The target is an ADP-ribosylglycohydrolase from Rhodobacterales, or possibly one domain of it, and the binder is a nanobody.

Target sequence: MSAAPGHFCPACGTPLKPFLRYPWHLCKDCRDRAVDGAGRALGFGNEGLSGGFMFRYAEDGADDDGWIPCRAVIALVDLRPVYITEARFGGVVAEPLMDRRLADLDRVHDLRRREKVAKAEPGPGPRGRPFSKG

Starting nanobody: EVQLVESGGGLVQAGGSLRLSCAASGSISDSLEMRWYRQAPGKQRELVASIWSNGVTNYVDSVKGRFTISRDNAENTLYLQMNSLKPEDTAVYYCWDNEGNRPFSGYWGQGTQVTVSS

Here is the predicted structure of the unmutated complex.
């Protein structure tokens, strides 16, 4: 448990280890319950070992075509806006939406709306074929 | 690296039930998604069911209402409860666990045979 003030989840108050690059990060459980403007559950992930950020709608099933690459999304946790993006060295991080994030919305999806983001056209690709080791 | 071992397969008559287990060698609490797949002889492997870290589940239409996926993070185990089994459910069933936050990478189990006789 971190001793530093402000290393608590901003949504639920649980103590968190310090994460200096993301000092306001939400805990995993609160991040994982983020929703869009219609209350749809979301999933977040990285494209590969080199990183990349993607999101999807959990209701779309395990269809690997449902992942939407982007830089970040703005979603809701307990009706409050959060910014969710790739963490440095991989992983996913969520923080309360801060004004500095609004200065550059390139490849950012604001999901507080009720309409789903349209998927890219379906195409062939090496998807859905996970590996057990390298 | 996580190793996955399926069990619970076997021979069952149509209308019967089986419960598959997939034991993981490491913690599954950080897994983004776990899945069951199946592969019938001469067919491509197909998704059966998935469960997300937030508990949301999804099923292929042919098993909805008959199969239930669940996970027990404390025991590091994924389950598939299969009710009202049909001969069409005959297949090798595989569990799959994604690698960290990478949805296109993951670990496969060895598979367990399910055979449903008419």
């Amino acid at each position: 448990m971190s001793a530093a003030p402000g290393h608590f989840c901003p949504a639920c108050g649980t103590p968190l280890k310090p994460f200096l690059r993301y000092p306001w990060h939400l805990c995993k459980d609160c991040r994982d319950r983020a929703v869009d403007g219609a209350g749809r559950a979301l999933g977040f992930g990285n494209e590969g070992l080199s990183g990349g950020f993607m999101f999807r709608y959990a209701e779309d099933g395990a269809d690997d075509d449902g992942w939407i690459p982007c830089r970040a999304v703005i979603a809701l946790v307990d009706l409050r806006p959060v910014y969710i993006t790739e963490a440095r060295f991989g992983g996913v991080v969520a923080e309360p939406l801060m004004d500095r994030r609004l200065a550059d919305l390139d490849r950012v999806h604001d999901l507080r709306r009720r309409e789903k983001v349209a998927k890219a056209e379906p195409g062939p690709g090496p998807r859905g074929r996970p590996f057990s080791k390298g | 690296e996580v190793q996955l071992v399926e069990s619970g397969g076997g021979l069952v008559q149509a209308g019967g039930s089986l419960r598959l287990s997939c034991a993981a060698s490491g913690s599954i609490s950080d897994s983004l998604e776990m899945r069951w797949y199946r592969q019938a002889p001469g067919k491509q492997r197909e998704l059966v069911a998935s469960i997300w870290s937030n508990g949301v589940t999804n099923y292929v239409d042919s098993v909805k209402g008959r199969f239930t996926i669940s996970r027990d993070n404390a025991e590091n185990t994924l389950y598939l409860q299969m009710n009202s089994l049909k001969p069409e459910d005959t297949a090798v069933y595989y569990c799959w666990d994604n690698e960290g936050n990478r949805p296109f990478s993951g670990y496969w189990g060895q598979g367990t045979q399910v055979t449903v006789s008419s």

The site is mostly loops and strands. At the outset, the nanobody's CDR3 lies against the target's Asn46, Gly48, Leu49, Met54 and Trp67, while CDR2 reaches the target's Asp32, Arg56 and Ala58. Residues are numbered sequentially along each chain, without an antibody numbering scheme.

All structures here are computed, and all outcomes come from assessing their interfaces rather than from measurement. Each candidate is built from and compared with the reference, the best design so far.

## Candidate 1: positions 33 and 104

Isoleucine in place of Glu33, together with glutamate in place of Phe104, is predicted to weaken binding. The model cannot place this candidate reliably. In the reference, Glu33 only grazes the target's Ala62, whereas Phe104 rests against the target's Met54, Asp64 and Trp67. An acid probably suits that partly hydrophobic, partly acidic patch poorly, though the two mutations cannot be judged separately.

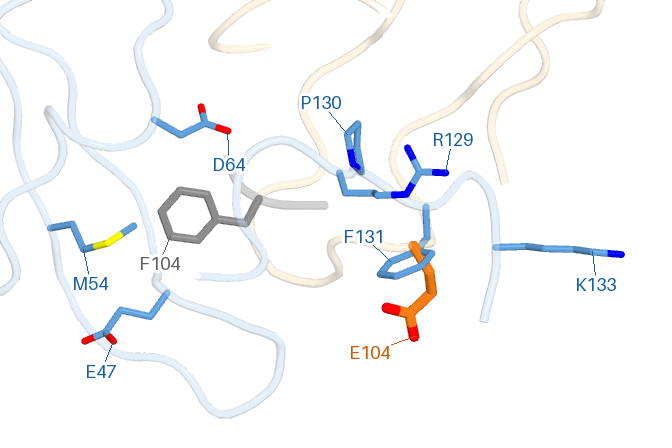
Glutamate in place of Phe104, overlaid on the reference pose near the target's Glu47, Met54 and Asp64, with the old side chain gray, the new one orange and target residues blue. Only one of the repeated predictions is pictured each time, with dashes for its possible hydrogen bonds; a bond that most other predictions lack is treated as absent in the text.

## Candidate 2: positions 101 and 102

With isoleucine in place of Asn101 and asparagine in place of Arg102, the nanobody is less likely to bind, by the model. No dependable binding position emerges. Asn101 normally forms a backbone hydrogen bond with the target's Asn46 and touches its Gly91 and Val92, while Arg102 lies on the target's Gly48 and Leu49. Either mutation could disturb how this stretch of CDR3 settles.

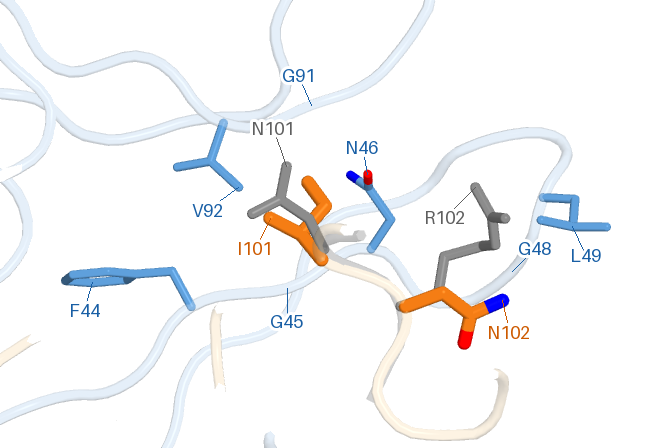
Isoleucine in place of Asn101 and asparagine in place of Arg102, beside the target's Asn46, Gly48, Leu49, Gly91 and Val92.

## Candidate 3: position 103

Valine in place of Pro103 is predicted to strengthen binding. Proline touches the target's Met54 and Trp67. Valine keeps Trp67, trades Met54 for Gly45 and Asn46, and forms a backbone hydrogen bond with Asn46. Proline has no amide hydrogen to donate, so freeing the backbone is a plausible source of the gain. The binder's Trp52 and Phe104 also pick up the target's Gly43 and Glu47, respectively. Val103 is carried forward.

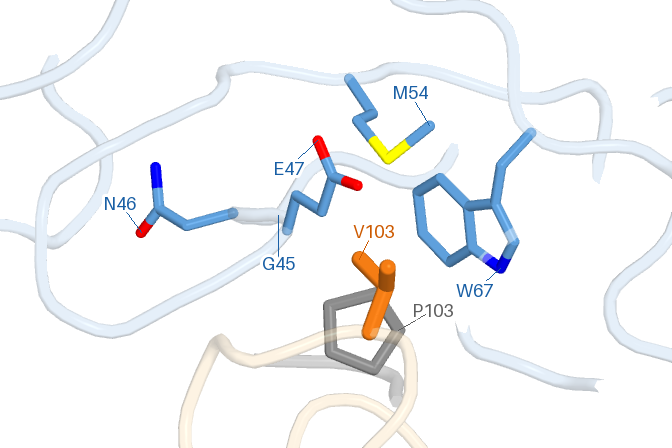
Valine in place of Pro103, with the target's Gly45, Asn46, Met54 and Trp67.

## Candidate 4: positions 35 and 102

Leucine in place of Arg35, combined with isoleucine in place of Arg102, is expected to give a much weaker binder. The model finds no convincing complex. Arg35 forms a salt bridge with the target's Asp64, which leucine cannot do, and Arg102 leans on the target's Leu49. The missing salt bridge is a natural suspect, although isoleucine, branched close to the backbone, may also fit badly.

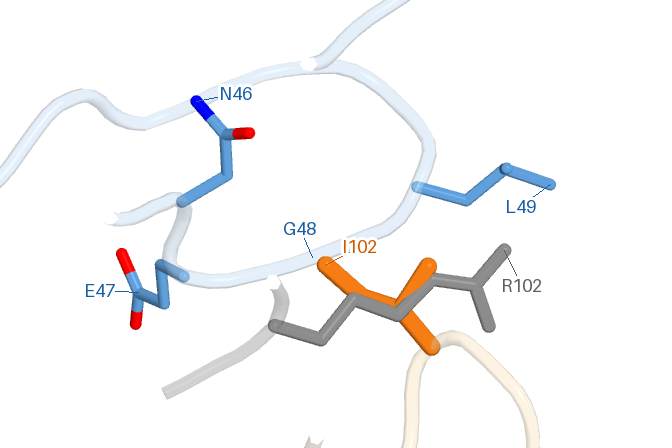
Isoleucine in place of Arg102, overlaid on the reference pose near the target's Asn46, Gly48 and Leu49.

## Candidate 5: positions 50 and 102

Alanine in place of Ser50 and tyrosine in place of Arg102 leave predicted binding about the same. Both serine and alanine merely brush the target's Ala62. Tyrosine extends the contact at 102 from the target's Leu49 to Asn46 and Gly48, but the binder's Phe104 loses the target's Trp67, perhaps cancelling any gain. Position 102 apparently does not need a charge. The reference is unchanged.

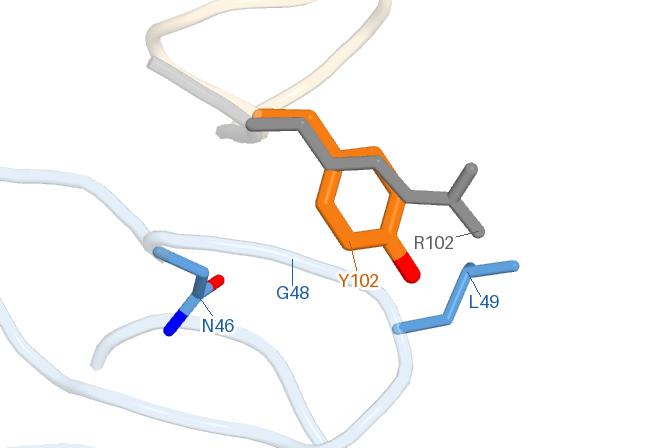
Tyrosine in place of Arg102, with the target's Asn46, Gly48 and Leu49.

## Candidate 6: positions 35 and 54

The calculation strongly disfavors glycine in place of Arg35 paired with leucine in place of Asn54. It cannot settle on a binding arrangement. Glycine gives up the salt bridge to the target's Asp64, and leucine's side chain cannot reproduce Asn54's hydrogen bond to the backbone of the target's Asp32. Both candidates lacking a positive charge at 35 fare very poorly, though each carries a second mutation.

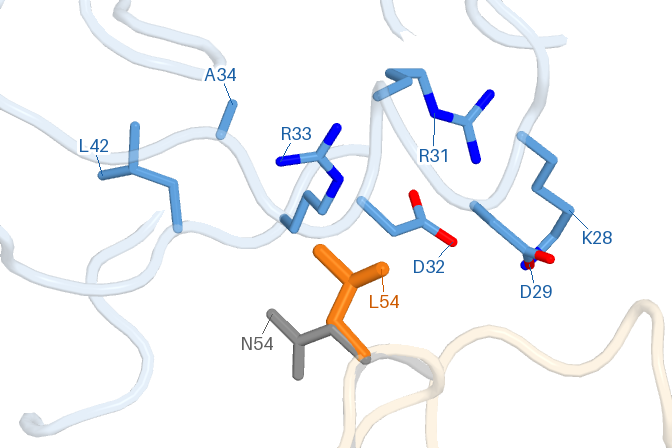
Leucine in place of Asn54, overlaid on the reference pose near the target's Arg31, Asp32 and Leu42.

## Candidate 7: position 103

Isoleucine in place of Val103 makes little difference to predicted binding. It retains valine's contacts with the target's Gly45, Asn46 and Trp67, including the backbone hydrogen bond, and also reaches Met54. The extra contact brings no clear benefit, consistent with the backbone bond mattering more than added bulk. Valine stays.

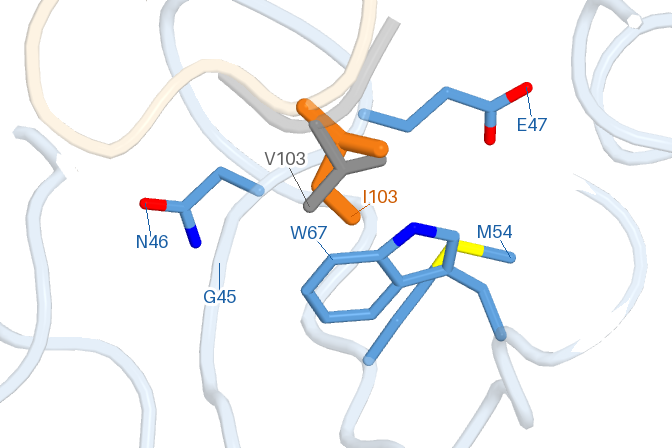
Isoleucine in place of Val103, with the target's Gly45, Asn46, Met54 and Trp67.

## Candidate 8: positions 52 and 105

Phenylalanine in place of Trp52 and tyrosine in place of Ser105 are together favored by the calculation. The smaller ring at 52 keeps the target's Arg56 and Ala58 but leaves Gly43 and Trp67. Serine has no consistent partner, whereas tyrosine lies against the target's Arg127, a common pairing for an aromatic ring. The nanobody also shifts, and its Phe104 meets the target's Pro124. Either mutation may drive the gain, and both join the reference.

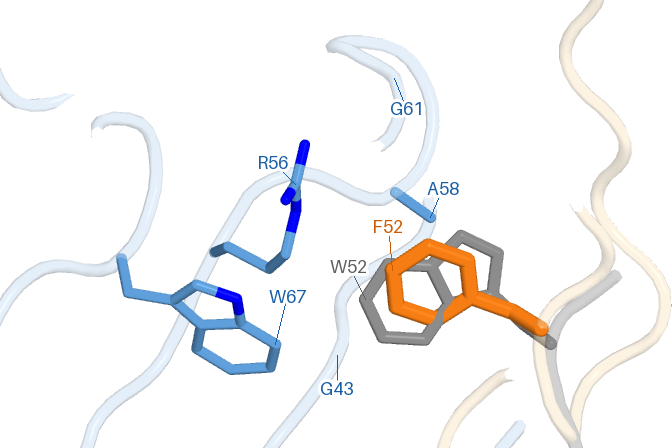
Phenylalanine in place of Trp52, with the target's Gly43, Arg56, Ala58 and Trp67.

## Candidate 9: positions 58 and 105

The candidate with tyrosine in place of Asn58 and threonine in place of Tyr105 is expected to be a weaker binder. Tyr58 still touches the target's Gly61 but lacks asparagine's hydrogen bond to the backbone of the target's Ala58. Threonine does not maintain the contact with the target's Arg127, and the binder's Phe104 loses Pro124. Both mutations remove interactions, so either could be responsible.

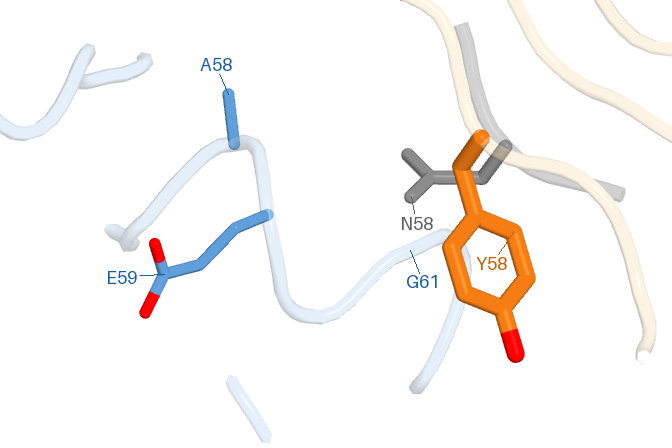
Tyrosine in place of Asn58, beside the target's Ala58, Glu59 and Gly61.

## Candidate 10: positions 32 and 35

Isoleucine in place of Leu32, along with lysine in place of Arg35, makes the nanobody more likely to bind, by the model. Isoleucine sits against the target's Trp67, as leucine does. Lysine preserves the salt bridge with the target's Asp64 and hydrogen-bonds to the backbone of Ala62, which arginine only rests against. The binder's Asn58 and Asn101 gain contacts with the target's Ala62 and Gly91, respectively. The new hydrogen bond may help, though lysine is not tested alone. Both mutations are kept.

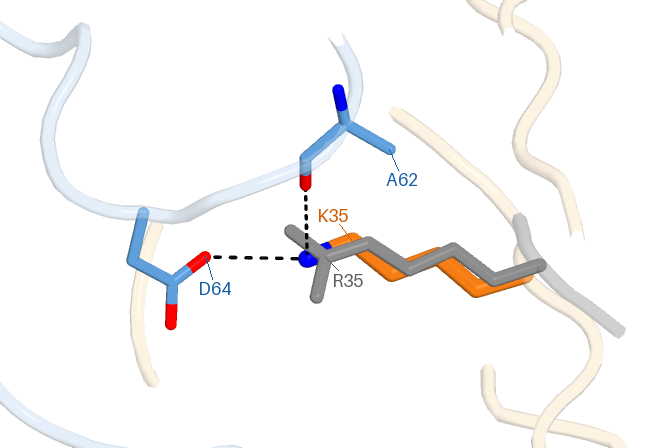
Lysine in place of Arg35, with the target's Ala62 and Asp64.

## Candidate 11: positions 102 and 104

Predicted binding is essentially unchanged with tyrosine in place of both Arg102 and Phe104. Tyr102 adds the target's Asn46 to the contacts with Gly48 and Leu49. Tyr104 keeps the target's Glu47, Met54 and Trp67, exchanges Asp64 and Gly128 for Pro124, and forms a backbone hydrogen bond with Arg127. Meanwhile, the binder's Asn54 loses its hydrogen bond to the backbone of the target's Leu42. Gains and losses seem to balance, and neither tyrosine is kept.

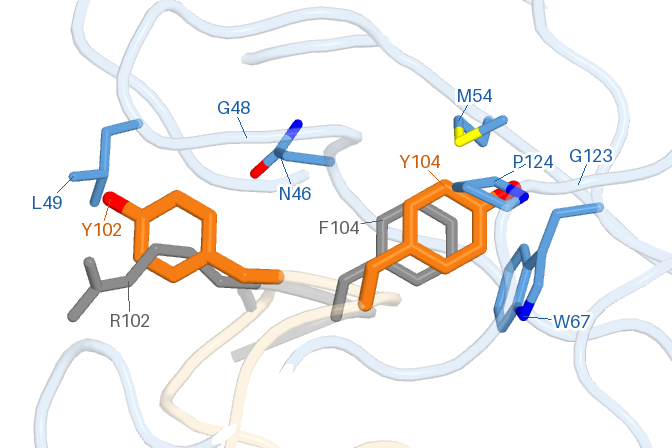
Tyrosines in place of Arg102 and Phe104, with the target's Asn46, Leu49, Met54, Trp67 and Pro124.

## Candidate 12: positions 54 and 102

Glutamine in place of Asn54 and leucine in place of Arg102 are predicted to strengthen binding. Asparagine hydrogen-bonds to the backbone of the target's Asp32 and Leu42. The longer glutamine keeps the Leu42 bond and lies against Asp32 and Ala41. Leucine covers the target's Gly48 and Leu49 just as arginine does, and may suit this nonpolar surface better. The binder's Trp108 also gains the target's Gly128. The pair is carried forward, with their individual contributions unresolved.

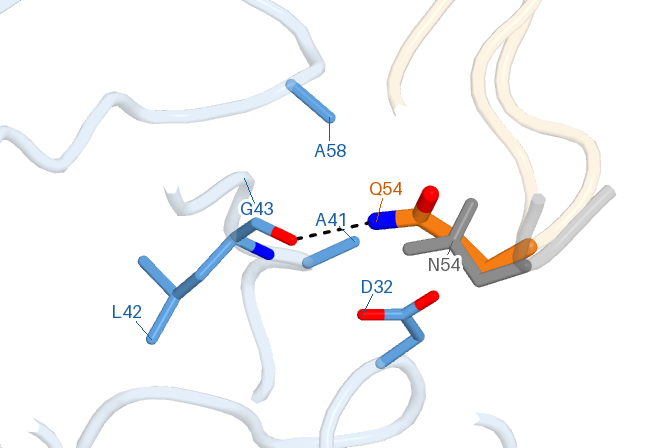
Glutamine in place of Asn54, with the target's Asp32, Ala41 and Leu42.

## Candidate 13: position 52

Lysine in place of Phe52 is predicted to weaken binding severely. This single mutation leaves the model without a credible complex. Phenylalanine rests on the target's Gly43, Arg56 and Ala58. Lysine removes the flat ring and would bring a positive charge near Arg56, and both changes are likely to be costly.

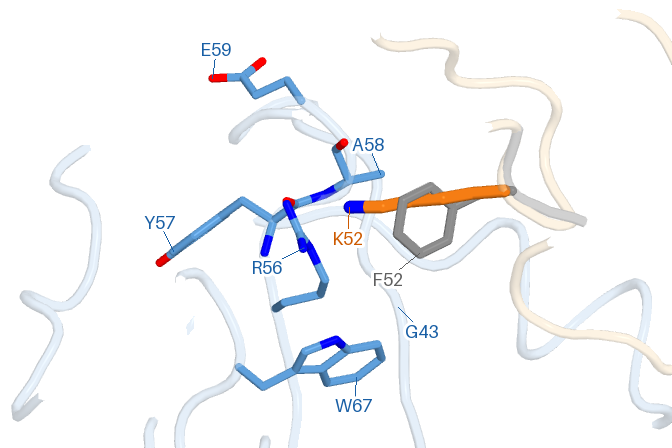
Lysine in place of Phe52, overlaid on the reference pose near the target's Gly43, Arg56 and Ala58.

## Candidate 14: positions 30 and 52

With asparagine in place of Asp30 and glycine in place of Phe52, the nanobody is far less likely to bind, by the model. Its position on the target is again uncertain. Asp30 hardly reaches the target's Lys28, so the likelier cause is the loss of the ring covering the target's Gly43, Arg56 and Ala58. Glycine adds no charge, suggesting that the ring itself matters.

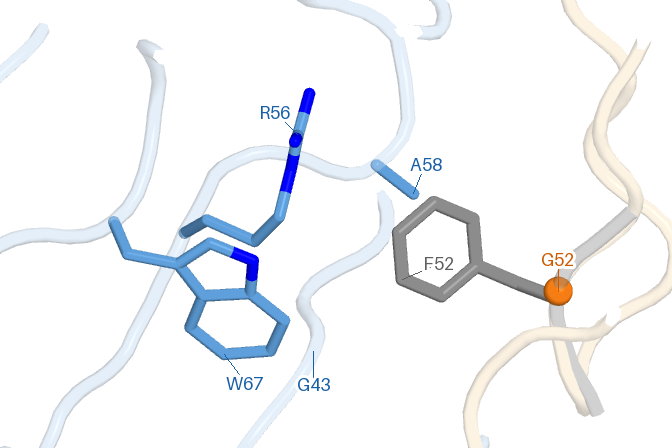
Glycine in place of Phe52, overlaid on the reference pose near the target's Gly43, Arg56 and Ala58.

## Candidate 15: positions 53 and 96

Histidine in place of Ser53, together with tyrosine in place of Trp96, is disfavored by the calculation. Serine hydrogen-bonds to the target's Asp32, whereas histidine lies against it and bonds to Asp29 instead. Tyrosine fails to hold tryptophan's contact with the target's Pro126. The binder's Val103 gains the target's Met54, but its Ser50, Asn101 and Phe104 lose Ala62, Gly91 and Trp67, respectively. These scattered losses suggest a looser overall fit, which either mutation could cause.

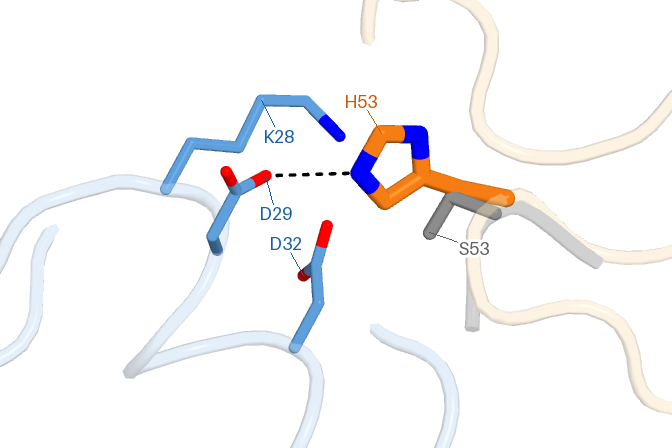
Histidine in place of Ser53, with the target's Lys28, Asp29 and Asp32.

## The final design

Candidate 12 is the best overall and is expected to be a much stronger binder than the starting nanobody. It carries Ile32, Lys35, Phe52, Gln54, Leu102, Val103 and Tyr105, and its interface is modelled with confidence.

Final nanobody: EVQLVESGGGLVQAGGSLRLSCAASGSISDSIEMKWYRQAPGKQRELVASIFSQGVTNYVDSVKGRFTISRDNAENTLYLQMNSLKPEDTAVYYCWDNEGNLVFYGYWGQGTQVTVSS

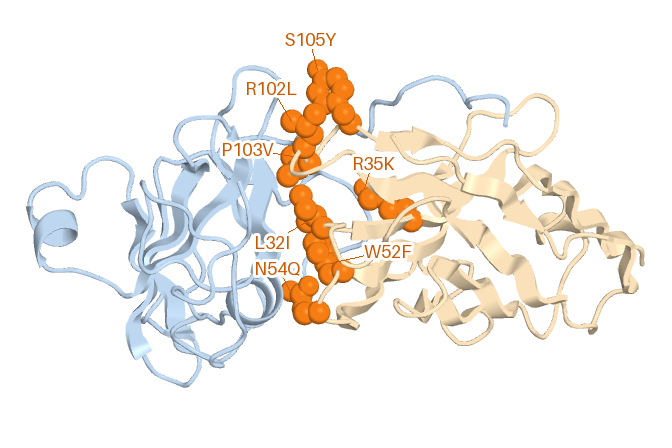
The whole final complex, with the target pale blue, the binder pale orange and side chains that differ from the start as orange spheres.

## What this target wants

The predictions favor an aromatic ring at binder position 52, against the target's Arg56 and Ala58, and a positive charge at 35, paired with the target's Asp64. In CDR2 they also favor polar side chains able to form hydrogen bonds: serine at 53 for the target's Asp32, glutamine at 54 for the backbone of Leu42, and asparagine at 58 for the backbone of Ala58 and Gly61.

In CDR3, the calculation favors valine or isoleucine at 103, whose backbone pairs with the target's Asn46 alongside that of the binder's Asn101. Position 104 suits an aromatic residue over the target's Met54 and Trp67. Leucine at 102 fits the target's Gly48 and Leu49, where arginine and tyrosine are also tolerated. The binder's Trp96 and Tyr105 extend the interface to the target's Pro126 and Arg127.

The clearest predicted costs of single residues are lysine at 52 and proline at 103. The predictions also argue against glycine at 52, an uncharged residue at 35, an acid at 104 and leucine at 54, although each of these appears only alongside another mutation.